# Mutations in a minibinder against an HPt domain-containing protein

The target is an HPt domain-containing protein from Candidatus Roizmanbacteria.

Target sequence: MVDFDLKSYTALYLKNAQEEIRLIRSFIDQKDVDVKTLHRVCHTLKGQSFFMGFDDIGLKALELETYFKAKLENTQVNEINVEAILTEIEKLIVVHVIPSKEGIHGSPPTRG

Starting binder sequence: DAFRLYRRMVEAAEKASSDREGGEAMRRVLSEYKEEAREEGVSEEEIERTIFEAIKVALKYHFQ

Co-folded model of the target and the binder:
């Protein structure tokens, strides 16, 4: 019996999520920060993550989206460590997408 | 086909009150399609292909 192609759904998400993370990193380093694009990319990552059922990633992307929306609207907002949040998202992606490297013992109970 | 399944997913998500509920609604549509297609005698390979393509379309276009 082969659980064929469940990895294919996760692989599609992974490809998109990695590109979105790359874009966020690229845009925050620019001299004239494109806050509108940053907000839009975070919104996309959030929606894709909730769609896949990765609610933990979705909530992190929501934090980023909320921050950039406030910046876009010139609303007072506490500064956040965007890079730290992106790093946390990447760790969560590994947990959800690459179970074989962490599945030696004590696998998550939500095996799909 | 995959585009019709994608449109069902989007319509379900649009009725939801939050992004989390929208995601759940889209996944529920996928489950409903799978059951309907099995009842109609569609092969598992074709069902999986249709779902895969619908997910691909959703990830590419819907959340933009």
């Amino acid at each position: 019996m082969v659980d064929f192609d469940l990895k294919s759904y996760t692989a599609l998400y992974l490809k998109n999520a990695q590109e979105e993370i790359r874009l966020i990193r690229s845009f925050i380093d620019q001299k004239d920060v494109d806050v509108k694009t940053l907000h839009r990319v975070c919104h996309t990552l959030k929606g894709q993550s909730f769609f896949m059922g990765f609610d933990d990633i979705g909530l992190k992307a929501l934090e980023l989206e909320t921050y950039f929306k406030a910046k876009l609207e010139n609303t007072q907002v506490n500064e956040i460590n965007v890079e730290a949040i992106l790093t946390e998202i990447e760790k969560l992606i590994v947990v959800h997408v690459i179970p074989s490297k962490e599945g030696i013992h004590g696998s998550p109970p939500t095996r799909g | 086909d995959a585009f019709r399944l994608y449109r069902r997913m989007v319509e379900a998500a649009e009725k939801a009150s939050s992004d989390r509920e929208g995601g759940e609604a889209m996944r529920r549509v996928l489950s409903e399609y799978k059951e309907e297609a099995r009842e109609e005698g569609v092969s598992e390979e074709e069902i999986e292909r249709t779902i895969f393509e619908a997910i691909k379309v959703a990830l590419k276009y819907h959340f933009q």

All structures and changes in binding described here are computed predictions, not measurements.

## Helices 2 and 3 against target Asp55, Tyr9 and Phe51

Round 1 mutates binder arginine 20 to asparagine, and the predicted complex is weaker. Arg20, on helix 2, lies against target Phe50 and forms a salt bridge with target Asp55. The shorter, neutral asparagine keeps only the Phe50 contact, and binder Phe52 also leaves target Leu12. The missing charge pair is the likely cost, and the starting design remains the lead.

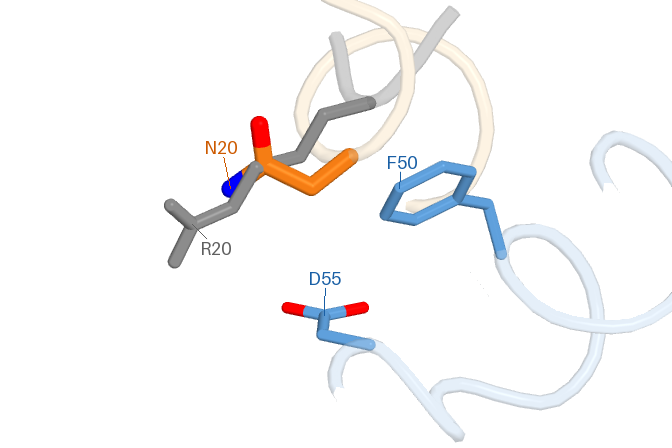
Arginine 20 to asparagine beside target Phe50 and Asp55, with the old side chain gray, the new one orange and target residues blue. Dashes in these pictures mark polar contacts in a single prediction; the text goes by what most predictions agree on, which may be fewer bonds.

In round 2, the phenylalanine 52 to lysine variant is predicted to bind better and becomes the current lead. On helix 3, Phe52 covers target Ser8, Tyr9 and Leu12, whereas lysine rests on Tyr9 alone. Elsewhere, binder Arg27 gains target Leu6, and binder Leu30 and Ile51 gain target Phe4. Removing the ring may let the target's N-terminal loop settle against the binder.

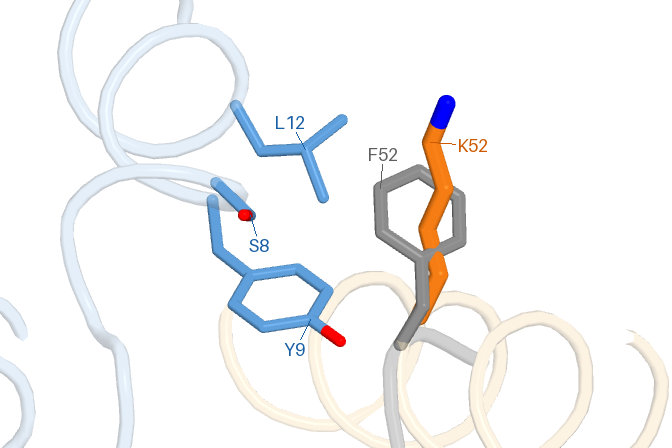
Phenylalanine 52 to lysine, with target Ser8, Tyr9 and Leu12.

After round 3 changes leucine 30 to tyrosine and leucine 59 to asparagine, the binder is expected to hold the target far more loosely. In the lead, Leu30 contacts target Phe4 and Phe51, while Leu59 sits among target Leu12, Tyr13, Gln48 and Phe51. The variant cannot be placed reliably on the target. Added bulk at 30 or polarity at 59 could each disturb this largely hydrophobic patch.

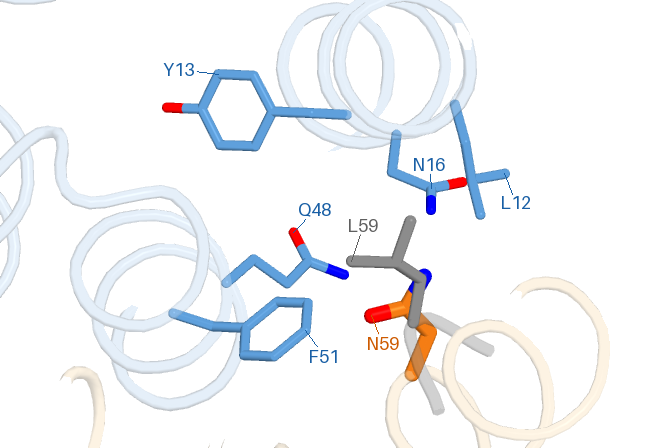
Leucine 59 to asparagine, with target Leu12, Tyr13, Gln48 and Phe51.

Carrying glutamate 48 to valine in round 4, the binder is predicted to attach less firmly. Both side chains only graze target Tyr9 from helix 3, and binder Lys34 gains a contact with target Phe4. These contacts do not explain the loss.

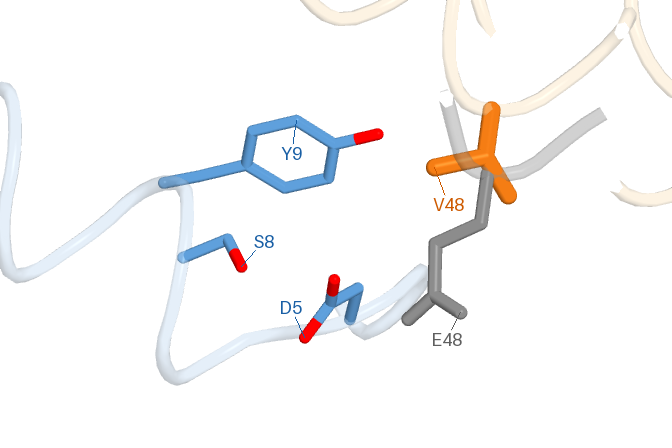
Glutamate 48 to valine, with target Asp5, Ser8 and Tyr9.

The isoleucine 55 to tryptophan variant of round 5 is modelled to engage the target far less strongly than the current lead. Ile55 contacts target Tyr9 and Phe51, and tryptophan adds target Leu12, Tyr13 and Met52. One helical turn away, however, binder Leu59 loses its backbone hydrogen bond to target Gln48 and its contact with Phe51. The large ring probably makes its contacts at that neighbour's expense.

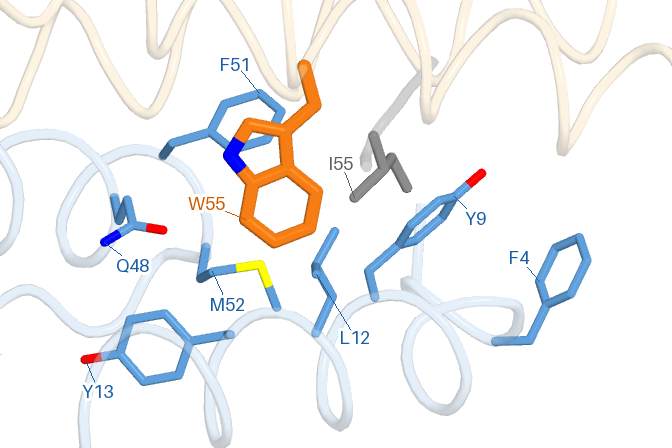
Isoleucine 55 to tryptophan, with target Tyr9, Leu12, Tyr13, Phe51 and Met52.

When round 6 introduces glutamate 24 to arginine and alanine 58 to valine, the predicted complex is tighter, and both mutations are carried forward. Glu24 has no stable partner, while arginine reverses the charge and pairs with target Asp3. Valine sits against target Phe51, which alanine scarcely reaches. Binder Leu59 gains target Met52 and a backbone hydrogen bond to target Asn16, and binder Lys60 meets target Leu12, although binder Ile51 leaves target Tyr9. Either mutation, or both, could account for the gain.

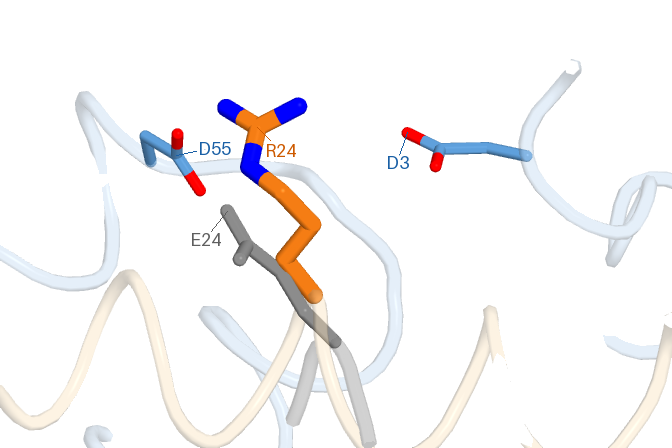
Glutamate 24 to arginine, with target Asp3 and Asp55.

In round 7, the valine 58 to tyrosine variant is predicted to bind worse than the new lead. Tyrosine keeps target Phe51 and hydrogen bonds to the backbone of target Gly47 and Gln48. Yet binder Ile55 loses target Leu6, and binder Leu59 loses target Phe51 and Met52. As at position 55, a large aromatic group appears to disrupt the packing around it.

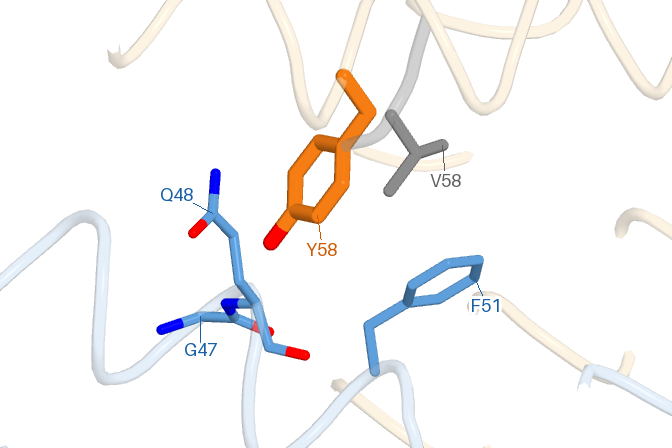
Valine 58 to tyrosine, with target Gly47, Gln48 and Phe51.

## Contacts around target Lys46, Leu12 and Phe4

After round 8 changes aspartate 19 to proline, the binder is expected to hold on about as tightly as the current lead, which stays in place. Proline gives up the salt bridge to target Lys46 but still lies against Lys46 and target Phe50. Proline is often well accommodated near the start of a helix, which may offset the lost charge pair.

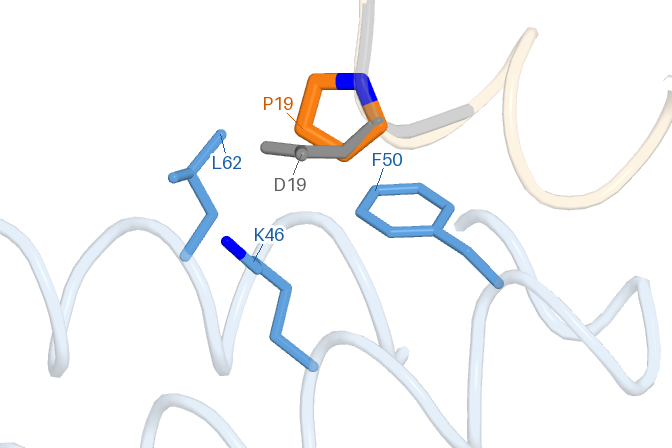
Aspartate 19 to proline, with target Lys46, Phe50 and Leu62.

Carrying aspartate 19 to tyrosine and glutamate 32 to leucine in round 9, the binder is predicted to attach far less firmly. Tyrosine loses the salt bridge, keeps target Lys46 and Phe50, and reaches target Gly47 and His43, hydrogen bonding to the latter. Leucine rests on target Met1, which glutamate only brushes. The contacts give no clear reason for so large a loss, and neither mutation is tested alone.

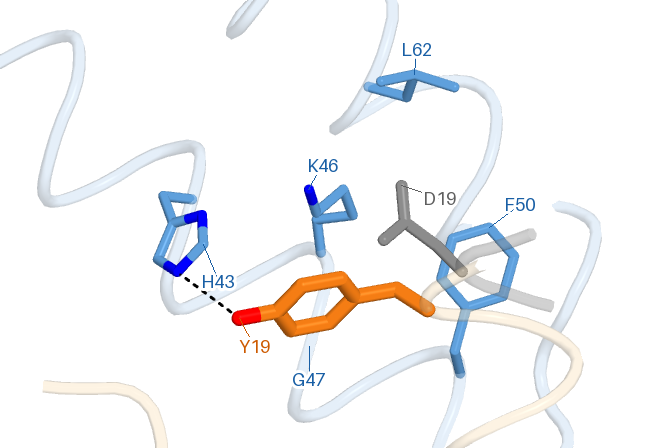
Aspartate 19 to tyrosine, with target His43, Lys46, Gly47 and Phe50.

The lysine 56 to leucine variant of round 10 is modelled to engage the target more strongly and becomes the current lead. Lys56 makes no lasting contact in the preceding lead, and leucine only skims target Leu12. A nonpolar, helix-favoring residue may suit this position, but so light a contact does not establish the cause.

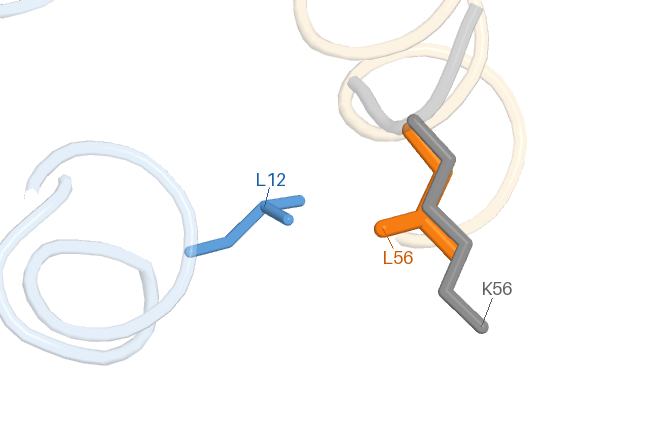
Lysine 56 to leucine, with target Leu12.

When round 11 introduces leucine 30 to isoleucine, predicted binding is essentially unchanged, and leucine stays. Both isomers contact target Phe4 and Phe51, suggesting that either branching pattern fits against these rings.

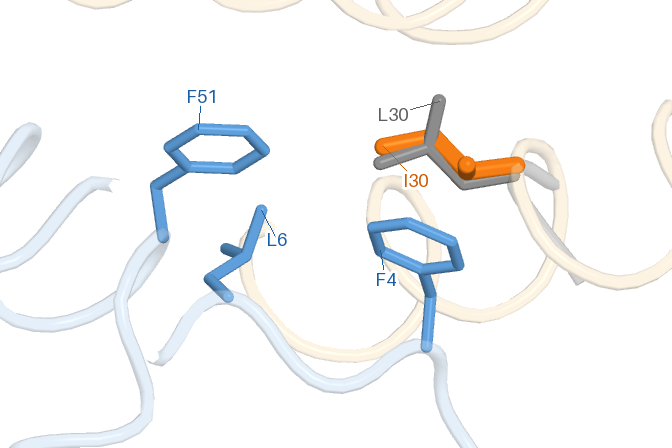
Leucine 30 to isoleucine, with target Phe4, Leu6 and Phe51.

In round 12, the aspartate 19 to asparagine variant is predicted to bind far worse. The amide removes a like-charge approach to target Glu65, but it loses target Lys46 and hardly reaches target Phe50. The binder shifts, bringing its Ala13 and Ala16 onto target Phe51, while its Arg27 loses a salt bridge to target Asp3 and hydrogen bonds to the target backbone. Since proline tolerates losing the charge, this rearrangement is a likelier cause than the missing Lys46 salt bridge alone.

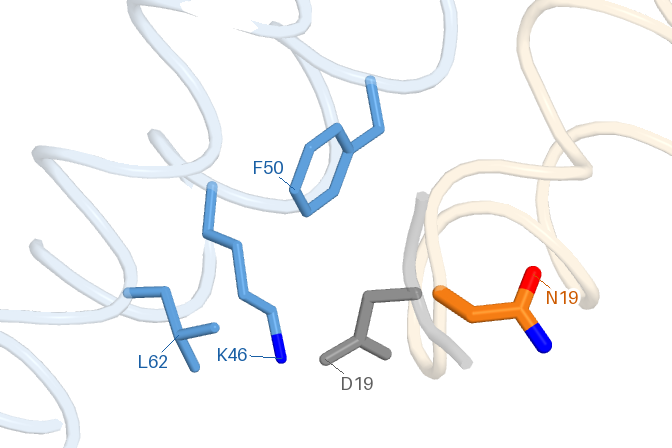
Aspartate 19 to asparagine, with target Lys46, Phe50 and Leu62.

## The target's Phe50 and Phe51 patch and the binder's periphery

After round 13 changes methionine 26 to valine and lysine 52 to serine, the binder is expected to hold on far more loosely. Valine keeps methionine's contact with target Phe51, but serine nearly loses target Tyr9, and binder Leu59 leaves target Met52. Both new residues are shorter and less favorable in a helix, so either may contribute.

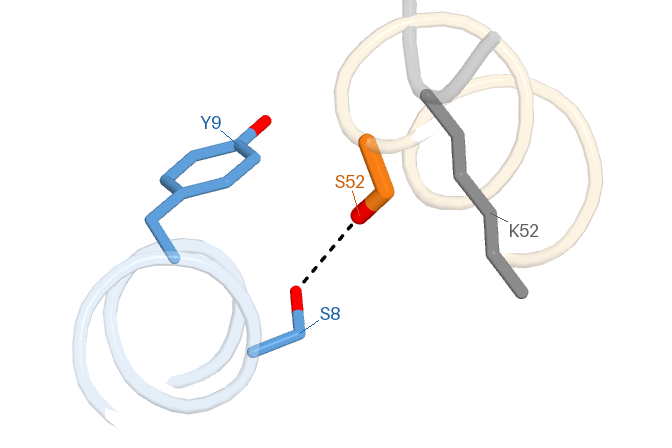
Lysine 52 to serine, with target Ser8 and Tyr9.

Carrying arginine 27 to isoleucine and valine 58 to alanine in round 14, the binder is predicted to attach far less firmly. Arg27 pairs with target Asp3, lies against target Leu6 and hydrogen bonds to the backbone of target Phe50 and Phe51. Isoleucine offers only nonpolar contact with target Phe4, Leu6 and Phe51, and binder Ser31 loses its hydrogen bond to the Phe4 backbone. Alanine still reaches Phe51. The lost polar bonds are a plausible cause, though the reversion at 58 may contribute.

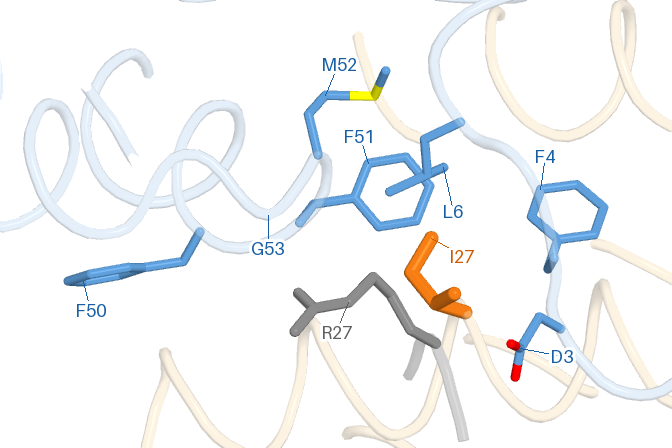
Arginine 27 to isoleucine, with target Asp3, Phe4, Leu6, Phe50 and Phe51.

Round 15 repeats aspartate 19 to proline, now alongside binder Leu56, and the variant is modelled to engage the target about as strongly as the current lead. Proline again keeps target Lys46 and Phe50. It sheds both the salt bridge and the repulsion from target Glu65, which may roughly cancel. Aspartate is retained.

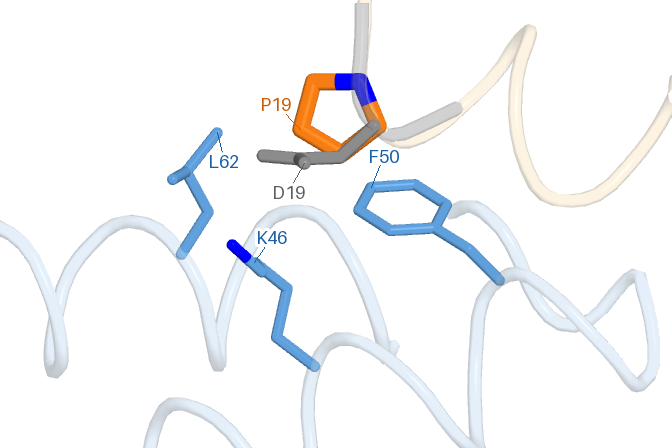
Aspartate 19 to proline, beside target Lys46, Phe50 and Leu62.

When round 16 introduces valine 42 to lysine, the predicted complex is about as tight, and the lead is unchanged. Neither side chain makes a persistent target contact from this binder loop.

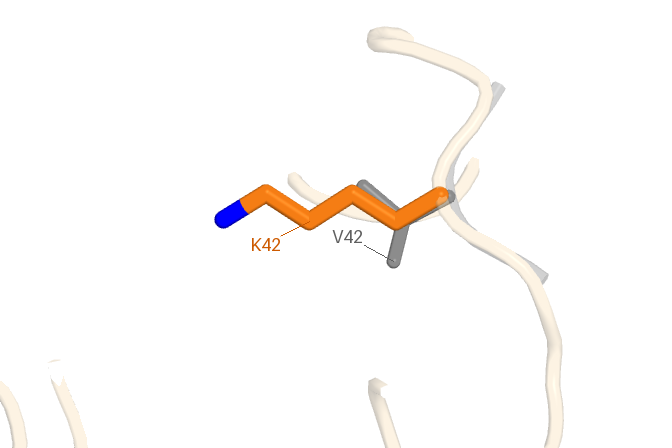
Valine 42 to lysine, with no target residue near enough to be drawn.

In round 17, the arginine 27 to leucine variant is predicted to bind far worse. Leucine contacts target Phe4, Leu6 and Phe51 but cannot supply arginine's salt bridge or hydrogen bonds. Binder Leu30, Ser31 and Ile55 also lose interactions with target Phe51, Val2 and Leu6, respectively. This single mutation suggests that nonpolar packing cannot replace the polar network of Arg27.

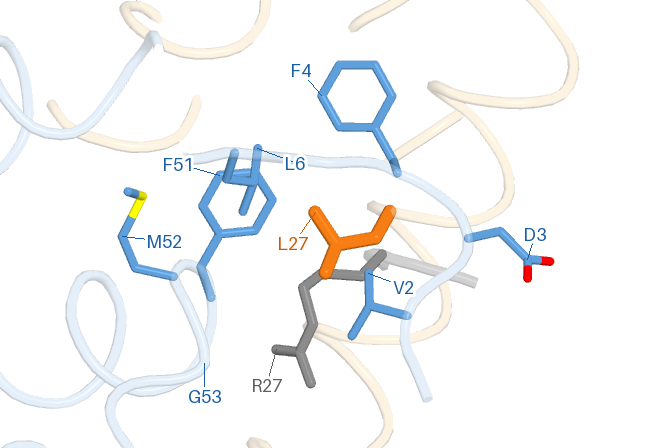
Arginine 27 to leucine, with target Val2, Asp3, Phe4, Leu6 and Phe51.

## The whole interface

The best design is the lead from round 10, which is predicted to bind far better than the start. It carries glutamate 24 to arginine, phenylalanine 52 to lysine, lysine 56 to leucine and alanine 58 to valine.

Final binder sequence: DAFRLYRRMVEAAEKASSDREGGRAMRRVLSEYKEEAREEGVSEEEIERTIKEAILVVLKYHFQ

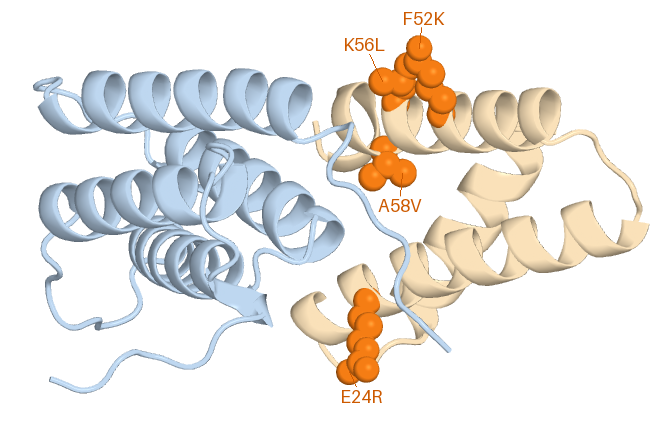
The final complex, with the target pale blue, the binder pale orange and side chains that differ from the start as orange spheres.

The predictions favor a hydrophobic surface around target Phe51, formed by binder Met9, Met26, Leu30, Ile55, Val58, Leu59 and Phe63, with isoleucine also accepted at 30. Beside it, they favor arginine at 27, bonding to target Asp3 and the target backbone, and arginine at 20, pairing with target Asp55. Binder position 19 takes aspartate or proline against target Lys46 and Phe50, while lysine is preferred at 52 and leucine at 56. The gain from binder Arg24 and Val58 is shown only for the pair, and in the final model Arg27 holds the salt bridge to Asp3.

The predictions argue against large aromatic residues at binder positions 55 and 58, aliphatic replacements for Arg27, and asparagine at 19 or 20. On this target, extra contacts from one side chain are not expected to help when they cost its neighbours their packing and hydrogen bonds.